User: What chemical problem does a binder face on the DUF86 domain-containing protein from Methanocorpusculaceae? I have the target and a 73-residue starting minibinder.

Target: MSRSAEIISRLEDMAEQMEHILSVVQPITFEEFLGNYVYSAAVIRFFEVTGEAAKNIPDAVRNLYPEIPWKELSGFRDVLIHQYPKVNLRMVWNFAVNDVPSLHENILKALFDLRK

Starting binder: MKKLSEAANRFLYRFLLELAKSFDDDSEKFEKALESGDVEAAEKIIEENYDDDDEFMKDLMKDFVKDYLEALQ

Predicted starting complex, target first:
Amino acid sequence: MSRSAEIISRLEDMAEQMEHILSVVQPITFEEFLGNYVYSAAVIRFFEVTGEAAKNIPDAVRNLYPEIPWKELSGFRDVLIHQYPKVNLRMVWNFAVNDVPSLHENILKALFDLRK
Amino acid sequence: MKKLSEAANRFLYRFLLELAKSFDDDSEKFEKALESGDVEAAEKIIEENYDDDDEFMKDLMKDFVKDYLEALQ
Repeated sequence: MSRSAEIISRLEDMAEQMEHILSVVQPITFEEFLGNYVYSAAVIRFFEVTGEAAKNIPDAVRNLYPEIPWKELSGFRDVLIHQYPKVNLRMVWNFAVNDVPSLHENILKALFDLRK
Repeated sequence: MKKLSEAANRFLYRFLLELAKSFDDDSEKFEKALESGDVEAAEKIIEENYDDDDEFMKDLMKDFVKDYLEALQ
């Protein structure tokens, strides 16, 4: 796989995980998220995969898309692993609802730009 | 350029404040330290609000505080 194809694949992984996060949180309330471990465990895992993919994006590419918070996404993965099993579910919910929609948009824009 | 870094800085600021919500009463002081660029105050609040042996969170938070305040220069 070429280096360009590897970068696109990592961005596709990120977009897919963000789509999964949105599919879980958009149709429910925080109370339903908190009360259903399947939802919260899944979203935590999707953030972890997102952060791992972000970790594998080279600086040269990160510098082309500085609106994407690469270091913070990988840092959030590290926080989730560190907090386990007492992950702060309010924090996870707030990022999923308030930040993932625009992050997803920015990832899709980067993919569109790179696929040309 | 300030426009390109502005979006990332806004996210980093929100990221720090979300993590700092665990500081309870100190979260407002932490926010004010970030707004005023007071690295020493921010780092002191981080040290006071994580367990003595939680070097991971202390180091992570201090690193992101440094990133945020340097980006404003």

Reply: It must cover a largely helical surface where greasy side chains lie among charged ones, burying the former without stranding the latter. The binder approaches mainly with helices 1 and 4. Every structure here, and every verdict on whether binding rises, falls or holds, is computed rather than measured. Each round mutates the reference, meaning the best binder so far.

User: Do L4Q and F11M together sacrifice binding strength?

Reply: Yes, a great deal of predicted strength is sacrificed. F11, on helix 1, lies against the target's P69, E72, F95, D99 and L103, while methionine keeps only P69 and D99. Loop residue 4 goes from no steady contact to grazing target P66. Losing the broad ring is the likelier cause, though the mutations are not separated.

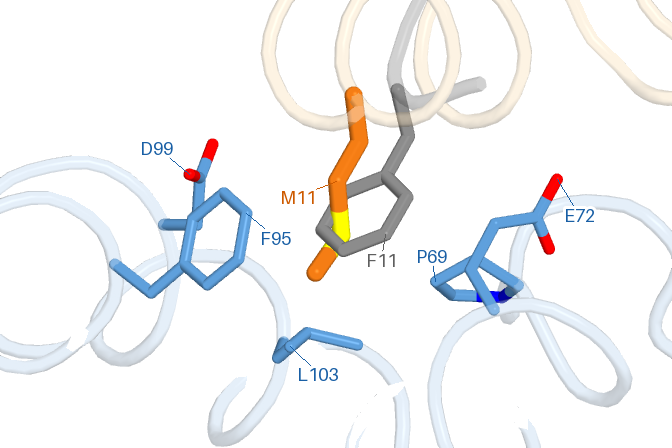
F11M beside target P69, E72, F95, D99 and L103, with the old side chain gray, the new one orange and target residues blue. These views use one predicted model apiece and draw its polar contacts as dashes; some don't hold up in repeat predictions, and the text doesn't count them.

User: Do E18R and K21R leave binding unchanged?

Reply: No, predicted binding goes down sharply. E18, on helix 1, hydrogen-bonds to target N94 and rests against N94 and F95. Arginine keeps the packing but trades the hydrogen bond for a salt bridge to target D99, while position 21 only brushes the target either way. The binder's R14 already pairs with D99, so another cation may add little.

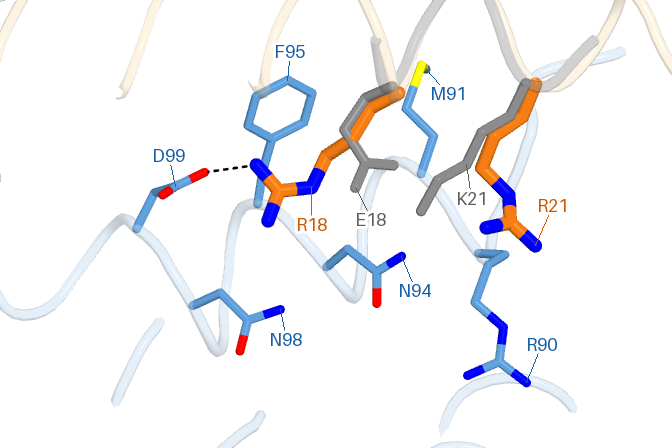
E18R and K21R near target R90, M91, N94, F95 and D99.

User: Are A7Q and L60M harmful or helpful?

Reply: Harmful, the prediction suggests. On helix 1, Q7 skims target E67 as alanine does, and now N106 too. On helix 4, M60 meets target V79 just as leucine does. These contacts do not explain the drop.

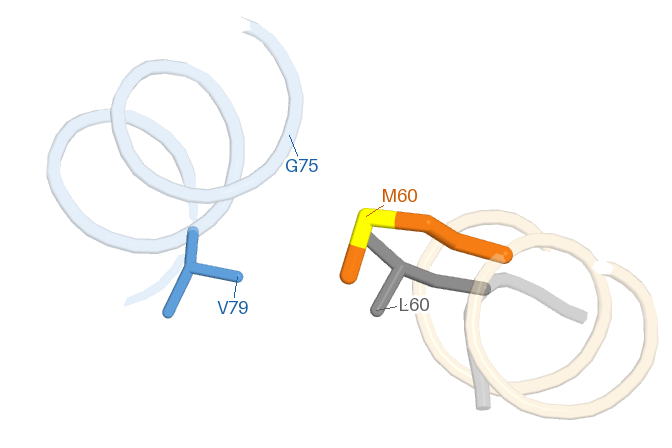
L60M with target G75 and V79.

User: Do E18L and L60W reduce the binder's affinity for the target?

Reply: Yes, they greatly reduce predicted affinity, and no reliable complex emerges. Leucine cannot make E18's hydrogen bond to target N94, and tryptophan may be too bulky for L60's place against target V79. Either could be responsible.

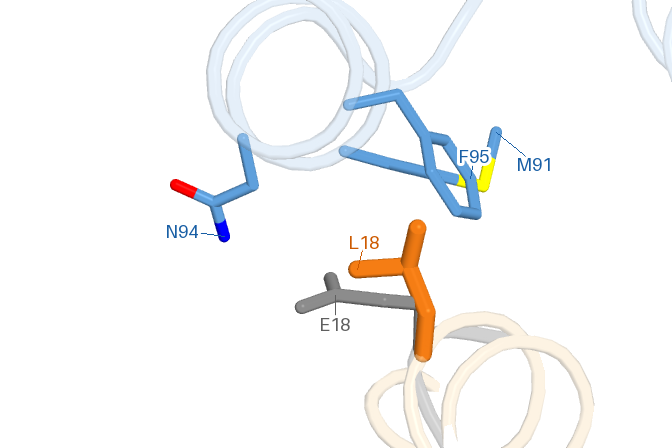
E18L, overlaid on the earlier design's pose, with target M91, N94 and F95.

User: Do E18S and L19M cost binding strength?

Reply: Yes, the modelled cost is heavy. S18 touches target M91 but gives up N94 and F95, probably being too short. Its neighbour M19 retains leucine's contacts with target V79 and M91. The binder's D67 also ends up near the like-charged target E72.

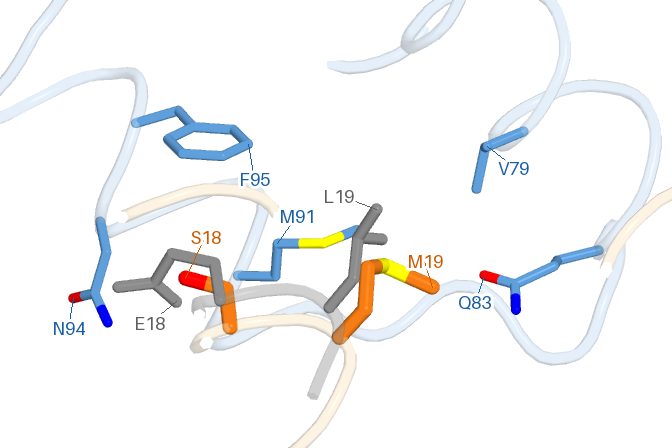
E18S and L19M among target V79, M91, N94 and F95.

User: Does F15Y leave binding as it is?

Reply: No, expected binding falls steeply, and the binder's placement becomes uncertain. F15, on helix 1, nestles against the target's F76 and F95. Tyrosine adds only a hydroxyl, so I infer that this spot lacks room or a partner for a polar group.

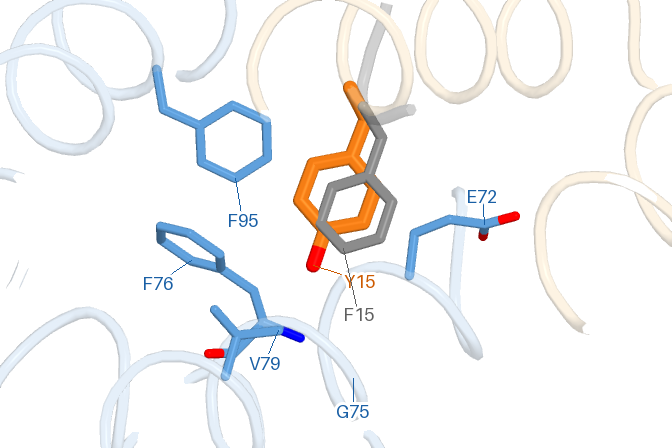
F15Y with target E72, G75, F76, V79 and F95.

User: Do E18K and D54I hurt or help?

Reply: They hurt badly in the prediction, which finds no dependable binding geometry. In the reference, E18 hydrogen-bonds to target N94 and loop residue D54 to target H82. Both carboxylates disappear at once, so their shares of the loss are unknown.

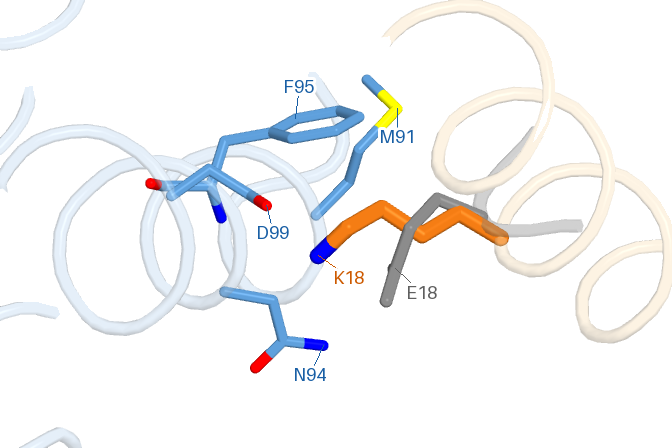
E18K, superimposed on the earlier design's pose, with target M91, N94, F95 and D99.

User: Do L12E and L60M lower affinity?

Reply: Yes, computed affinity is much lower. L12, on helix 1, leans on target E72, and glutamate there brings two negative charges together. M60 still meets target V79. The fall exceeds that of the other L60M pairing, which points to repulsion at position 12 without proving it.

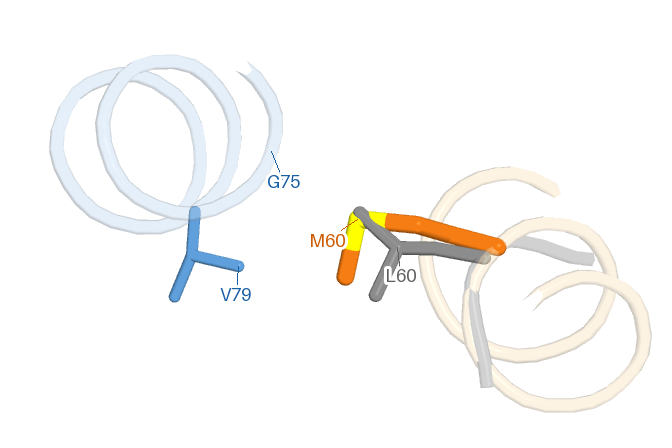
L60M next to target G75 and V79.

User: Do L4K and L12A sacrifice strength?

Reply: No, predicted strength improves, and this becomes the reference. L4 has no lasting contact, but K4 forms a salt bridge with target E72. A12 still touches E72, and the binder's D67 gains packing against target K71. The smaller alanine may make room for the lysine, though neither is tested alone.

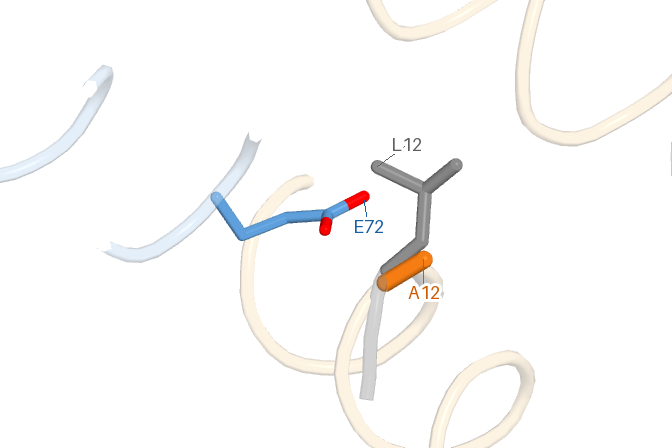
L12A beside target E72.

User: Is binding unchanged by F15K?

Reply: No, it goes far down in the model, with no trustworthy pose. In this reference F15 contacts target E72, F76 and F95. Lysine could in principle pair with E72, but burying a charge against aromatic rings is costly. As with tyrosine, the site seems to resist polarity.

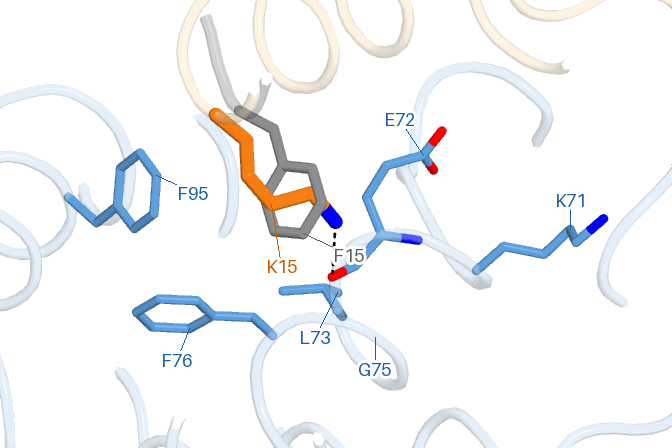
F15K with target K71, E72, G75, F76 and F95.

User: Are A8I and E18N harmful or helpful?

Reply: Apparently harmful to predicted binding. On helix 1, A8 touches target E67, while isoleucine spreads along the target loop from P66 to P69. N18 keeps the hydrogen bond to target N94 and adds one to the M91 backbone. However, the binder's S5, F11 and A12 lose their packing on target E67, F95 and E72, respectively. Extra bulk at position 8 may pry the helix away.

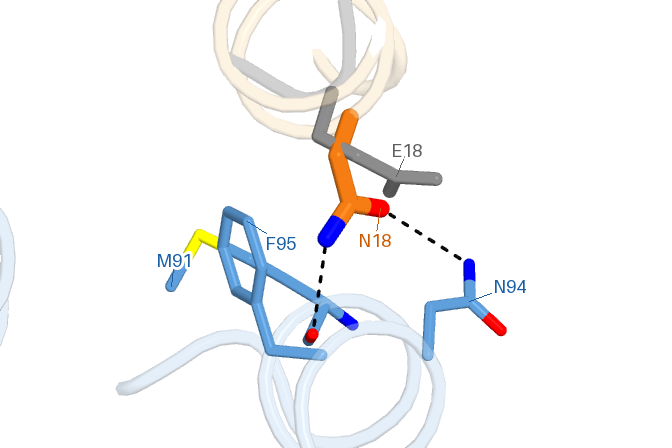
E18N with target M91, N94 and F95.

User: Does M1S reduce affinity?

Reply: No, it raises predicted affinity and is carried forward into the reference. Neither methionine nor serine at the binder's N-terminus holds a contact with the target, so the interface offers no explanation.

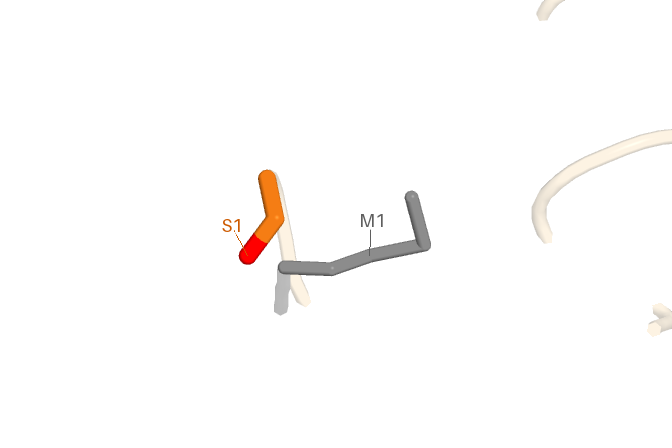
M1S, with no target residue close enough to draw.

User: Do R14W and D54V give up binding strength?

Reply: Yes, the predicted loss is large, and the model cannot place the binder confidently. Tryptophan cannot form the salt bridge that R14, on helix 1, makes with target D99. Nor can valine replace D54's hydrogen bond to target H82. Either missing link could matter.

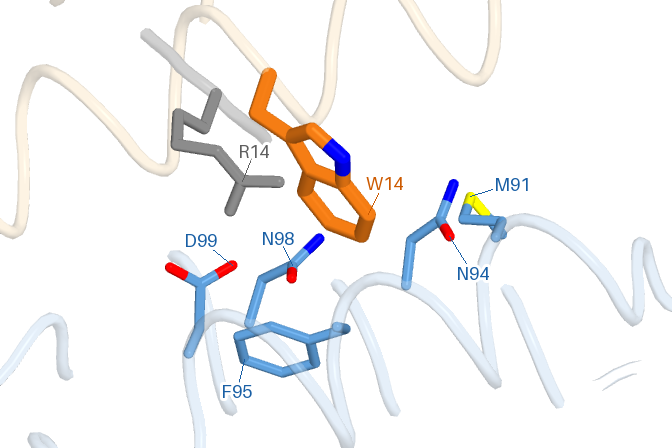
R14W near target M91, N94, F95, N98 and D99.

User: Does L60G leave binding unchanged?

Reply: No, computed binding plunges, leaving no convincing pose. Glycine removes the side chain that covers target V79, and it also tends to destabilize helices. The damage could lie in the interface, the binder's fold or both.

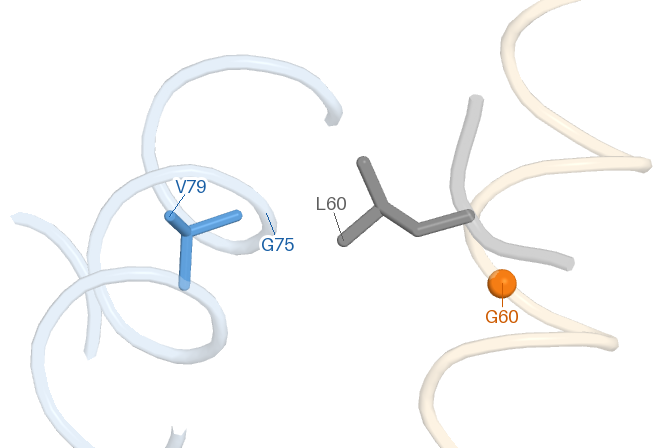
L60G opposite target G75 and V79.

User: Are A8L and R14K a help or a harm?

Reply: A severe harm, by the prediction. K14 preserves the salt bridge to target D99, and L8 touches target P69 in place of E67. The binder's F11 loses target F95 and A12 loses target E72, just as with A8I. That repetition suggests crowding at position 8, although R14K may contribute.

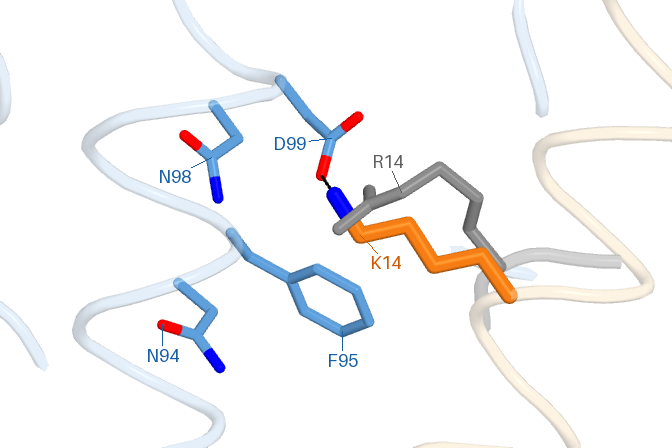
R14K with target N94, F95, N98 and D99.

User: Do E18K and L60V reduce affinity?

Reply: Yes, expected affinity drops a long way. K18 keeps a hydrogen bond to target N94 and adds a salt bridge to D99, so that bond alone is no guarantee. The shorter V60 hardly reaches target V79, and the binder's L19 loses V79 too. Exposing that greasy residue plausibly contributes.

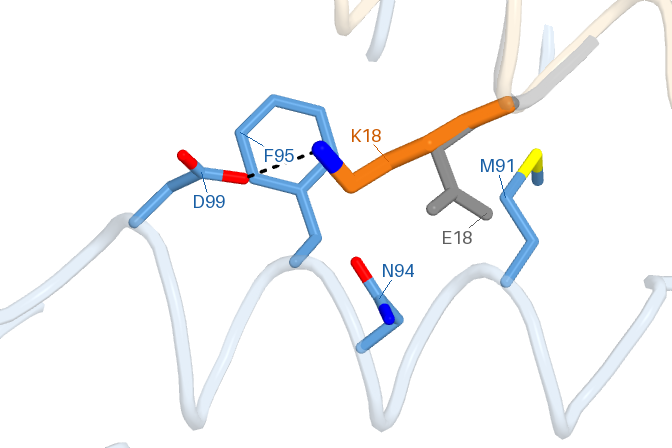
E18K beside target M91, N94, F95 and D99.

User: Do S5G and F64H sacrifice binding strength?

Reply: No, modelled strength improves, and both join the reference. Loop residue G5 drops serine's packing on target E67 but keeps the backbone hydrogen bond to target P66, and the binder's A8 gains one to E67. Glycine's flexibility may let the backbones settle together. On helix 4, H64 keeps phenylalanine's contacts with target K71 and E72, a charged pair that may suit a polar ring. It lets go of target G75, which the binder's F15 picks up, while the binder's D67 loses its salt bridge to K71. Neither mutation can be credited alone.

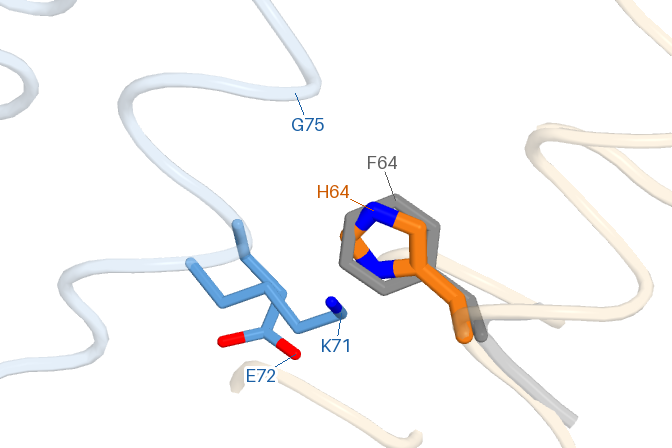
F64H with target K71, E72 and G75.

User: Which design comes out best?

Reply: The one carrying M1S, L4K, S5G, L12A and F64H. It is predicted to bind far better than the start, with a confidently modelled interface.

Its sequence: SKKKGEAANRFAYRFLLELAKSFDDDSEKFEKALESGDVEAAEKIIEENYDDDDEFMKDLMKDHVKDYLEALQ

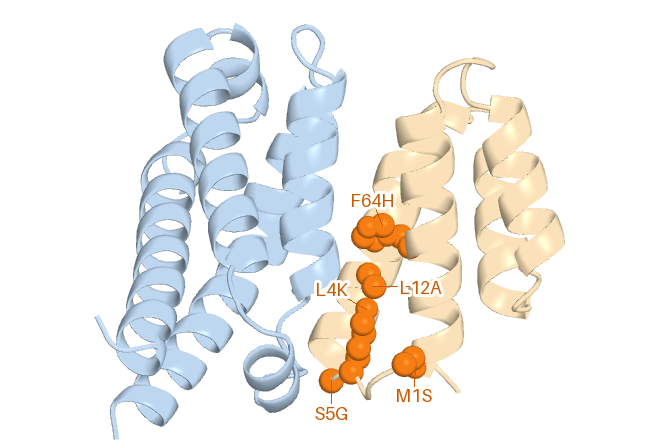
The final complex, with the target pale blue, the binder pale orange and side chains that differ from the start as orange spheres.

User: So what does this target want from a binder?

Reply: The predictions favor a nonpolar core: phenylalanines at binder positions 11 and 15 against the target's P69, F76, F95 and L103, and leucines at 19 and 60 over target V79. The binder's F56 and M57 extend this toward target H82, but are never varied.

Around the core, they favor matched polar partners: binder K4 for target E72, R14 for D99, E18 for N94, D54 for H82, and D63 and H64 beside K71. Small residues at binder positions 5, 8 and 12 seem to permit a close approach to the target's P66 to P69 loop and E72.

They disfavor polar groups at binder position 15 and glycine at 60, the clearest warnings because those mutations stand alone. Paired mutations also argue against an acid at 12, bulk at 8, and replacing F11, R14, E18, D54 or L60, even when the substitute adds contacts.